The problem this surface sets is one of mixed chemistry. Greasy side chains and prolines sit beside a crowd of positive charges and histidines, so a binder has to bury nonpolar groups in some places and offer negative charge in others, often within a turn of the same helix. The target is a DNA-binding MarR family transcriptional regulator from Micrococcales, and the chain used here may be only one domain of it. MarR proteins are best known for switching genes on and off by binding DNA.

The structures are all predicted, and each outcome is computed from those predictions, not measured at the bench.

Target sequence: MPDPSPEPRFDPLIHAPHRLRISAMLSQAGGIEFSEIQRRTGLSKSALSKHLGQLAEAGYARQAPFLRAGRSRLLVSLTETGREAYTGHVAALEKILAASRDERGST

The binder is a 67-residue minibinder that presents two helices to the target.

Starting design: SNNSASEEQKAFFKLWKELNNILIASLDRQIKKGPSDEDKKKLKEEKKALKKDFKKYVKEFKEDMKE

A model of the two together, with the target as the first chain:
């Protein structure tokens, strides 16, 4: 594992509004069902599949089938690389936002 | 209700737009502070990418919502 402290690194793939929201949701959990992400985001199945596909192509997310209550479902999660990319992206945003807040306090 | 999810998505998008405005303004201030040529180039590239991506993602958001 690399250094646990996040290095700020702005990630334009993650920054897209739907992907940013999806990544934030996934960062809070070990995995979320596809249908739950769809319900919370309001995205159609095709639109959500597109965004998750783009994250998966970058190596940031994965979907895995699992059985719950006799039904096949899809669990979506961030990969280790995706979690690091999200954390680095948030750090980059925080760094820029901190510079904005310091404008008031600068003499 | 189904309106609640749509309203939350629209509220998030409004905040996302506000975030981008704040990011661009912060980058502009950093550029004006006269950093090294290398740092200025990186900041200008970042700003350019944010503005280009903003237009693209606004269009994508509307198409994804079909509204």
């Amino acid at each position: 594992m690399p250094d646990p402290s996040p290095e700020p690194r702005f990630d334009p793939l993650i920054h897209a509004p739907h992907r940013l929201r999806i990544s934030a949701m996934l960062s809070q959990a070990g995995g979320i069902e596809f249908s739950e992400i769809q319900r919370r985001t309001g995205l159609s199945k095709s639109a959500l599949s597109k965004h998750l596909g783009q994250l998966a192509e970058a190596g940031y997310a994965r979907q895995a089938p699992f059985l719950r209550a006799g039904r096949s479902r899809l669990l979506v999660s961030l990969t280790e690389t995706g979690r690091e990319a999200y954390t680095g992206h948030v750090a980059a945003l925080e760094k820029i936002l901190a510079a904005s807040r310091d404008e008031r306090g600068s003499t | 209700s189904n309106n609640s999810a749509s309203e939350e998505q629209k509220a998030f998008f409004k905040l996302w737009k506000e975030l981008n405005n704040i990011l661009i303004a912060s980058l502009d201030r950093q550029i004006k502070k006269g950093p090294s040529d290398e740092d200025k180039k990186k900041l200008k590239e970042e700003k350019k990418a944010l503005k280009k991506d903003f237009k693209k993602y606004v269009k994508e958001f509307k198409e994804d919502m079909k509204e």

On the target, F10, P17, L93, I96 and L97 supply nonpolar surface, R21 and K50 supply positive charge, and E103 adds an isolated negative one. On the binder, helix 1 carries F12, F13, W16, L19 and L23, while helix 2 carries L50, Y57, E60, F61 and D64. Each trial changes the working design, which is replaced only when the modelled interface improves.

### Trial 1: F13→R

F13 is on the binder's helix 1, where its ring rests against the target's P17. What happens if that ring becomes a long, positively charged side chain?

The modelled interface deteriorates, and F13 stays. R13 makes no steady contact with the target, and Q9, a turn earlier, loses its contact with T41. Probably a charged group is a poor replacement for an aromatic ring against a nonpolar proline.

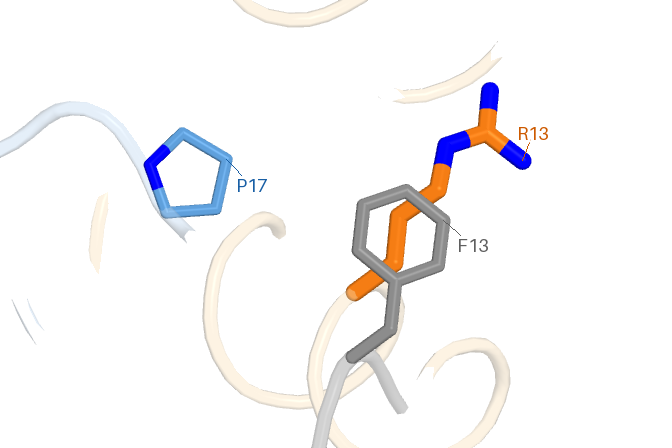
F13→R in close-up beside the target's P17, with the old side chain in gray, the new one in orange and the target in blue. In every panel, a dashed line is a polar contact in that particular model; the discussion ignores those that don't recur across predictions.

### Trial 2: D64→Q

Near the end of helix 2, the binder's D64 does several jobs: a salt bridge with K50, a hydrogen bond to H51, and contacts with H18 and A47. Can Q, which is polar but uncharged, do the same work?

With this mutation the modelled interface deteriorates, so D64 is kept. Q64 still bonds to H51 and touches A47, but the salt bridge is gone, and so are E60's contacts with K50 and H51. The likely cost is the lost negative charge beside a lysine.

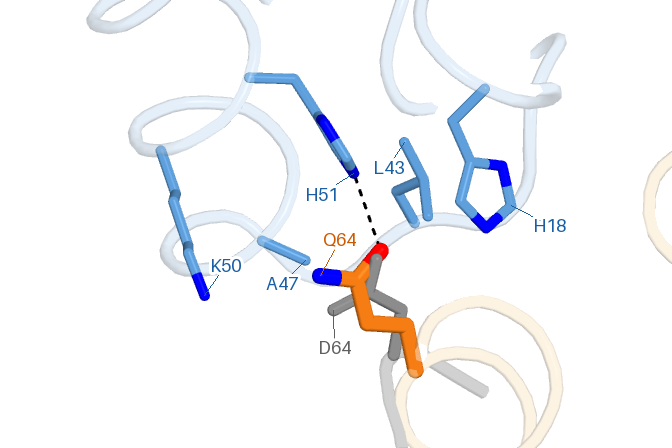
D64→Q in close-up, with the target's H18, L43, A47, K50 and H51.

### Trial 3: D64→S + M65→I

Here D64 becomes the small, neutral S, while its neighbor M65, which has no steady contact with the target, becomes I. Does a shorter polar group serve at position 64?

The modelled interface deteriorates, and neither mutation is carried forward. S64 keeps only a slight contact with H18, I65 finds nothing steady, and E60 again loses K50 and H51. Q9 trades its T41 contact for a hydrogen bond to the backbone of G42. S is both too short and uncharged, which probably matters, though the pairing leaves M65→I's share unknown.

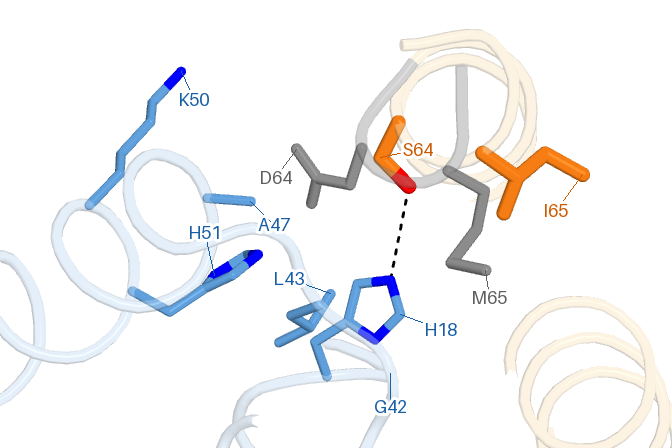
D64→S and M65→I in close-up, with the target's H18, G42, L43, A47, K50 and H51.

### Trial 4: F12→L + F61→L

Two binder rings become leucines at once. F12, on helix 1, lies against P17 and R21; F61, on helix 2, lies against H18. Is greasy enough, or does the ring matter?

The modelled interface deteriorates, and both phenylalanines remain. L12 holds R21 but loses P17, whereas L61 keeps H18 and even gains P17. Elsewhere, F13 loses P17, Q9 loses T41, and E60 loses its salt bridge with K50. Leucine is smaller and lacks an aromatic face, a plausible handicap, but the trial cannot say which position pays for it.

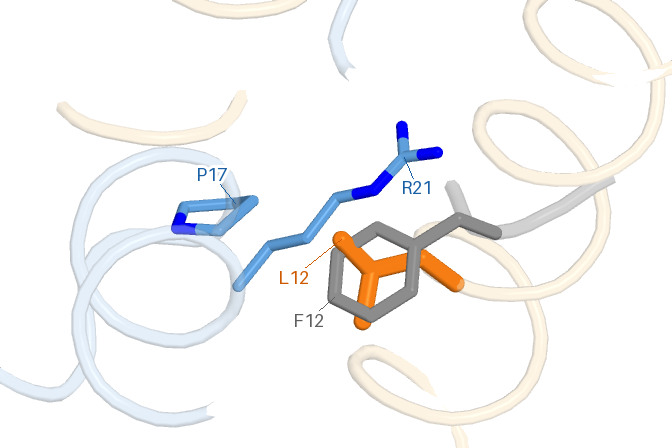
F12→L in close-up, with the target's P17 and R21.

### Trial 5: L23→R + E60→P

L23, toward the far end of helix 1, touches the target's I96. E60, on helix 2, pairs with K50 and lies against H51. What do a positive charge at 23 and a proline at 60 do together?

The modelled interface deteriorates by a large margin, and the working design is unchanged. The prediction is too uncertain to place either new residue, so there are no new contacts to interpret. Proline tends to disrupt a helix and arginine suits a nonpolar patch badly, so either could be at fault.

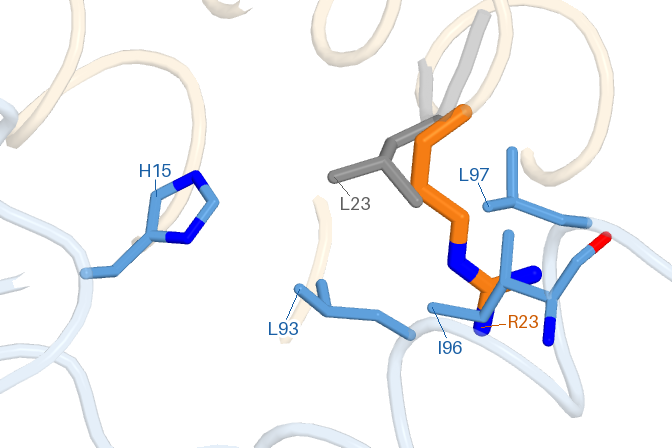
L23→R, laid onto the earlier design's pose, with the target's H15, L93, I96 and L97.

### Trial 6: F12→I + F13→V

Both neighboring rings of helix 1 now become branched aliphatic side chains. F12 touches P17 and R21, and F13 touches P17. Can two smaller nonpolar groups cover the same ground?

The modelled interface deteriorates, and the rings stay. I12 keeps R21 but not P17, and V13 has no steady contact at all. Q9 loses T41, while F54 on helix 2 picks up H15. Both replacements are smaller than phenylalanine, which may be why P17 is left uncovered; their separate effects are unknown.

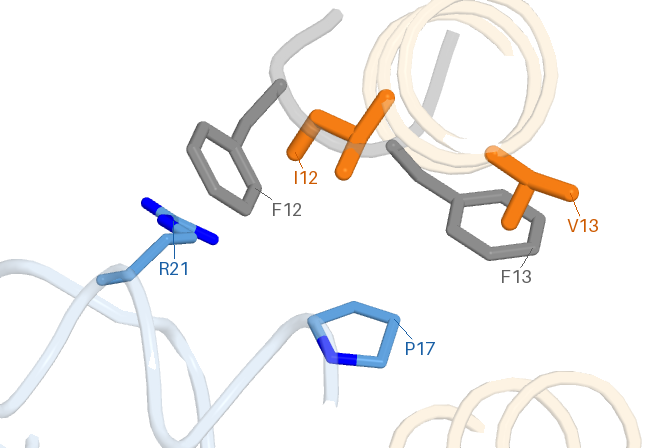
F12→I and F13→V in close-up, with the target's P17 and R21.

### Trial 7: F12→M + L19→N

This time F12 becomes the flexible M, and L19, which touches H15, L93 and L97, becomes the polar N. How does helix 1 fare with one ring and one greasy side chain replaced?

The modelled interface deteriorates, and neither mutation is kept. M12 is left with a marginal contact to R21 and none to P17; N19 retains L97 but loses H15 and L93. A polar amide is an unlikely match for leucines, yet the loss can't be divided between the two changes.

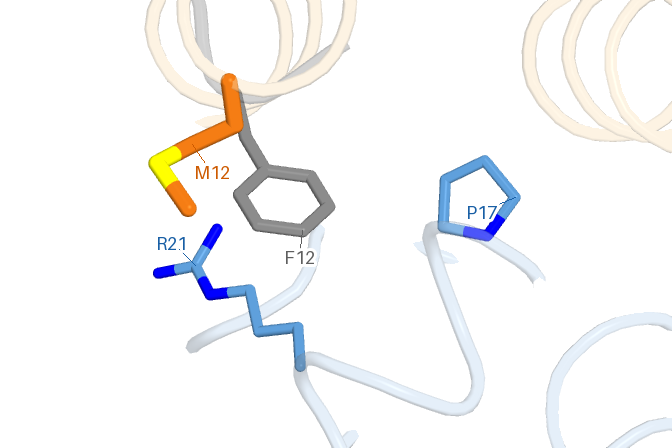
F12→M in close-up, with the target's P17 and R21.

### Trial 8: E46→R + D64→N

E46, on helix 2, has no steady contact with the target and becomes R. D64, with its K50 salt bridge and its contacts to H18, A47 and H51, becomes N, which is nearly the same size. Does shape suffice without charge?

The modelled interface deteriorates, and both original residues stay. N64 keeps H18, A47 and the hydrogen bond to H51, and adds L43, but it cannot form the salt bridge. R46 still touches nothing steadily. The missing charge at 64 is the likeliest cause, although E46→R may contribute.

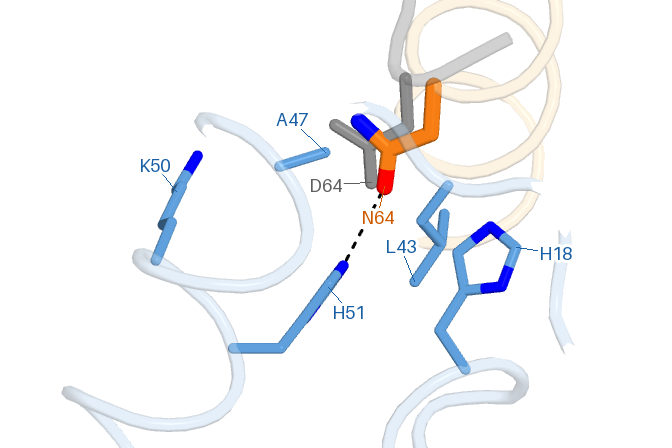
D64→N in close-up, with the target's H18, L43, A47, K50 and H51.

### Trial 9: N20→T

The binder's N20 makes a hydrogen bond to H15 of the target. Would T, smaller but still polar, hold it?

It does, and the modelled interface is essentially unchanged. With no gain to justify a switch, the working design keeps N20. Both side chains can hydrogen bond, which probably explains the tie.

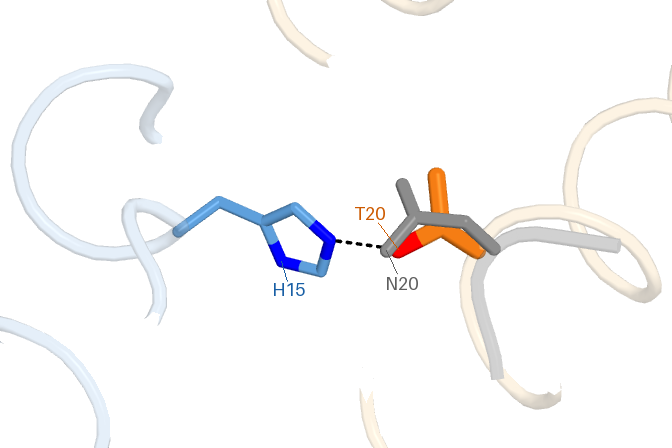
N20→T in close-up, with the target's H15.

### Trial 10: E60→Y

E60 faces K50, its salt-bridge partner, and H51. What if this acid becomes a large aromatic with a hydroxyl group?

The modelled interface deteriorates, and E60 stays. Y60 makes no steady contact. F61 gains a hydrogen bond from its own backbone to H18, and M65 reaches G42, but R29 loses its salt bridge with E103. Tyrosine offers K50 no negative charge, a likely part of the cost.

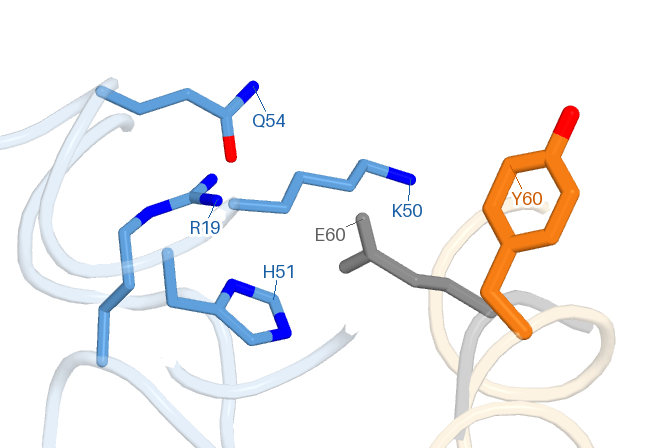
E60→Y in close-up, with the target's R19, K50, H51 and Q54.

### Trial 11: L23→I

L23 returns, alone this time, and swaps one aliphatic shape for another of equal size. It touches I96. Can so small a change matter?

The modelled interface improves by a large margin, and I23 joins the working design. I23 touches I96 just as L23 did; the additions come from helix 2, where F54 meets H15 and Y57 meets P12. Keeping a nonpolar group here makes sense, but the contacts don't really explain so large a gain.

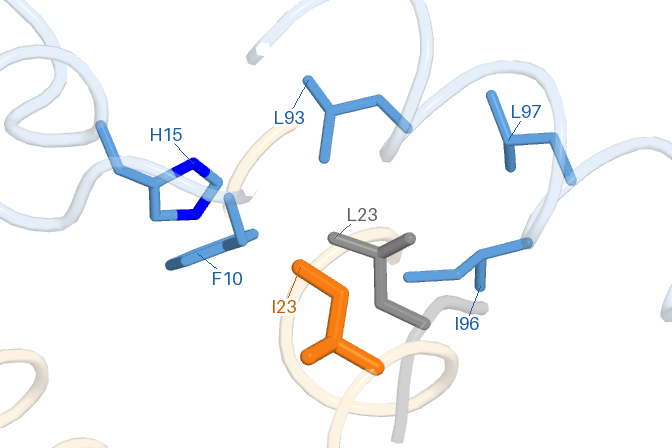
L23→I in close-up, with the target's F10, H15, L93, I96 and L97.

### Trial 12: Y57→N

In the working design, Y57 on helix 2 hydrogen bonds to the backbone of P12 and lies against P12, A16 and P17. What becomes of this corner when the ring is replaced by a short amide?

The modelled interface improves, and N57 is carried forward. It does so with fewer contacts: N57 keeps A16 and P17, P12 is lost, and F54 lets go of H15. The listed contacts offer no explanation.

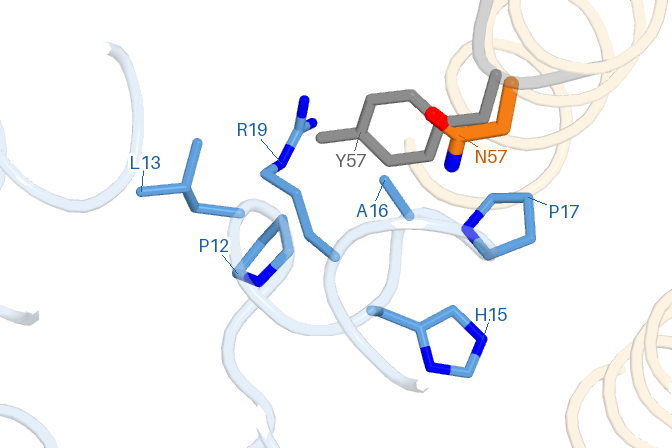
Y57→N in close-up, with the target's P12, L13, H15, A16, P17 and R19.

### Trial 13: L50→W

L50, at the start of the binder's helix 2 contacts, touches the target's F10. Does the largest aromatic side chain make a better partner for that ring?

The modelled interface deteriorates, so L50 remains. W50 touches F10 as well, so the contacts don't show what goes wrong. The bulk of tryptophan may be hard to fit here.

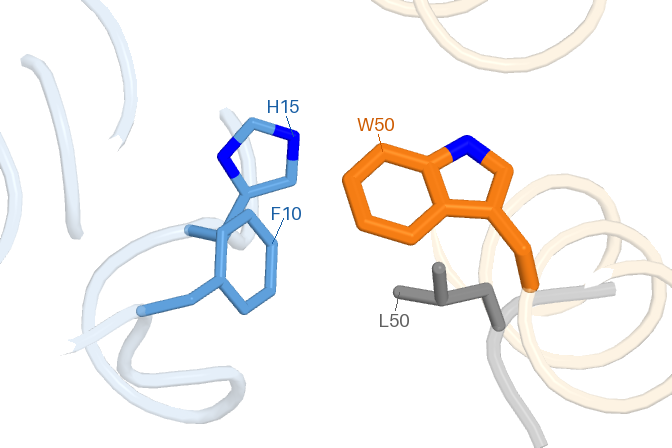
L50→W in close-up, with the target's F10 and H15.

### Trial 14: E67→K

E67, the binder's last residue, hydrogen bonds to S44 and S46. Does reversing its charge disturb the interface?

The modelled interface holds steady, and E67 is retained. K67 has only marginal contact with the two serines. This chain-end bond therefore seems to contribute little to the prediction.

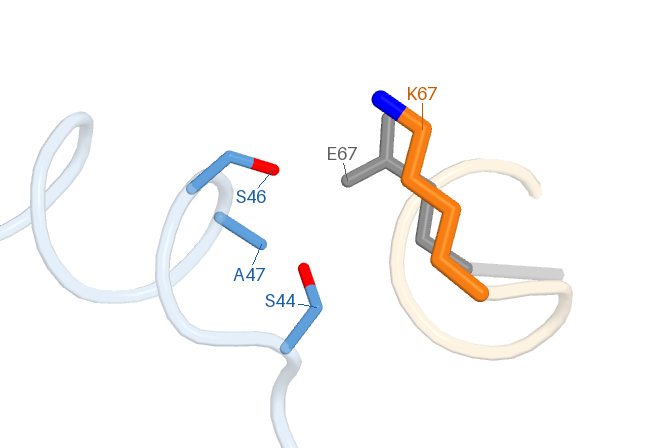
E67→K in close-up, with the target's S44, S46 and A47.

### Trial 15: D53→H

D53, on helix 2, has a marginal contact with P12. Would the larger, ring-bearing H make more of it?

It does touch P12 more firmly, yet the modelled interface stays about the same, and D53 is kept. W16 gains a hydrogen bond to H15, L19 reaches H15 and I23 reaches F10, while Q9 loses its hydrogen bond to H18. More contacts do not guarantee a better prediction.

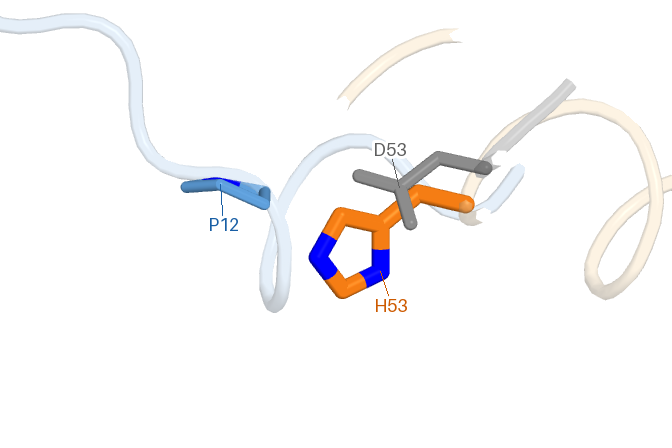
D53→H in close-up, with the target's P12.

### Trial 16: W16→L

W16, midway along helix 1, hydrogen bonds to the backbone of H15 and lies against H15 and P17. How much of its work can a leucine do?

The modelled interface deteriorates by a large margin, and W16 stays. L16 keeps P17 but loses H15 entirely, and Q9 loses its bond to H18. Leucine is smaller and has no side-chain group to hydrogen bond with, which probably accounts for much of the damage.

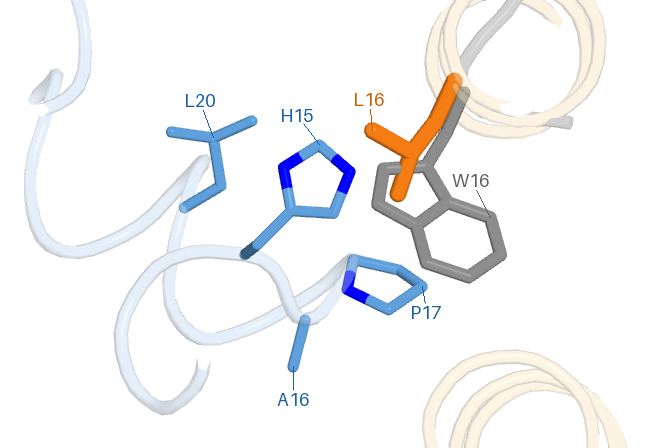
W16→L in close-up, with the target's H15, A16, P17 and L20.

### Trial 17: E8→D

E8, near the start of helix 1, forms a salt bridge with R21. If the charge stays but the side chain shortens, does the pairing survive?

Hardly: D8 has only a marginal contact with R21, and Q9 loses H18. Even so, the modelled interface is much the same, and E8 is kept. The shorter reach probably weakens the pairing, but the prediction tolerates it.

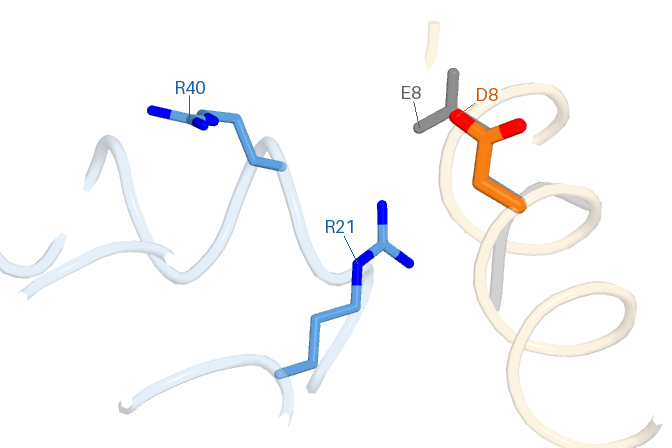
E8→D in close-up, with the target's R21 and R40.

### Trial 18: S6→K + L50→F

S6, near the start of helix 1, has no steady contact and becomes K. L50, which touches F10, becomes F. What does this pair of changes bring?

The modelled interface improves, and both mutations enter the working design. K6 now touches G42, and F50 keeps its contact with F10. An aromatic ring smaller than tryptophan may suit F10, but the two changes arrive together, so neither can claim the gain.

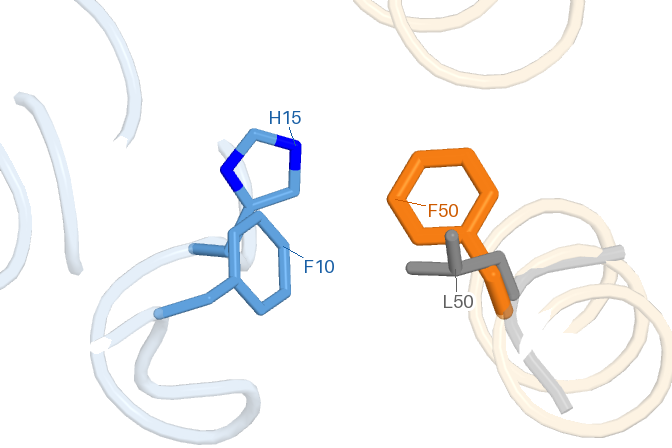
L50→F in close-up, with the target's F10 and H15.

### Trial 19: K33→E

K33, at the far end of helix 1, has a marginal contact with the target's E103. Does it matter if its charge is reversed?

Apparently not: the modelled interface is about as good as before, and K33 stays. E33 has no steady contact, as expected when two negative charges face each other, but there was little contact to lose.

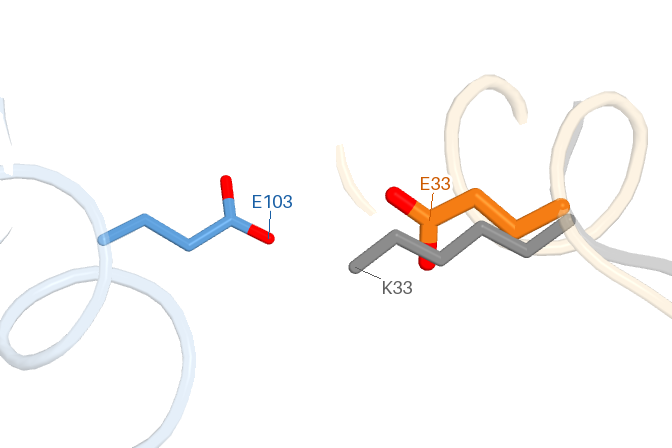
K33→E in close-up, with the target's E103.

### The design that remains

The best design overall is the working design from trial 18, which carries L23→I, Y57→N, S6→K and L50→F. Its modelled interface is better than the starting design's by a large margin, and its pose is predicted with confidence.

Final design: SNNSAKEEQKAFFKLWKELNNIIIASLDRQIKKGPSDEDKKKLKEEKKAFKKDFKKNVKEFKEDMKE

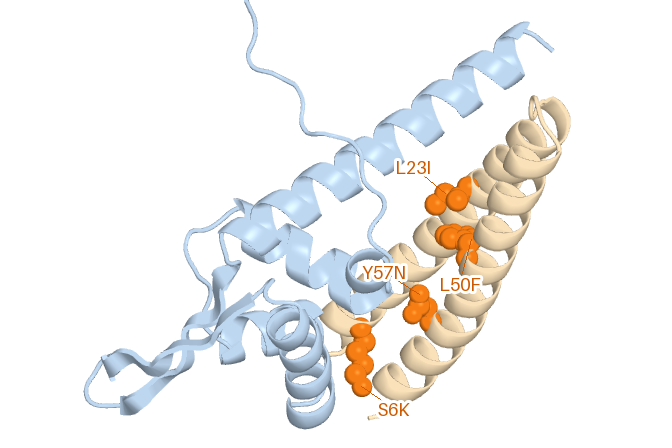
The whole final complex, with the target in pale blue, the binder in pale orange and the side chains that differ from the start as orange spheres.

### What this target wants from a binder

The predictions favor a helix 1 with an aromatic and aliphatic face. W16 is the clearest case, since leucine in its place costs a great deal. F13 should stay a ring against P17: arginine fails there alone, and valine fails alongside another change. F12 is probably similar, as leucine, isoleucine and methionine all lose P17, though always in company with a second mutation. Position 23, facing I96, favors isoleucine over leucine; arginine looks risky, but was tried only together with a proline in helix 2.

Helix 2 needs negative charge near K50. D64 is best left as an acid, because glutamine, serine and asparagine all lose the salt bridge and all do worse, the last two in paired trials. E60 also earns its place, with tyrosine a poor substitute. At position 50, facing F10, phenylalanine is favored over tryptophan, with the reservation that it came with S6→K. At 57, asparagine does better than tyrosine for reasons the contacts do not reveal.

Other positions are forgiving. N20 can become threonine, and the changes tried at E8, K33, D53 and E67 hardly matter. What to avoid is charge against the P17 patch, neutral side chains where K50 needs an acid, and the assumption that more contacts mean stronger predicted binding.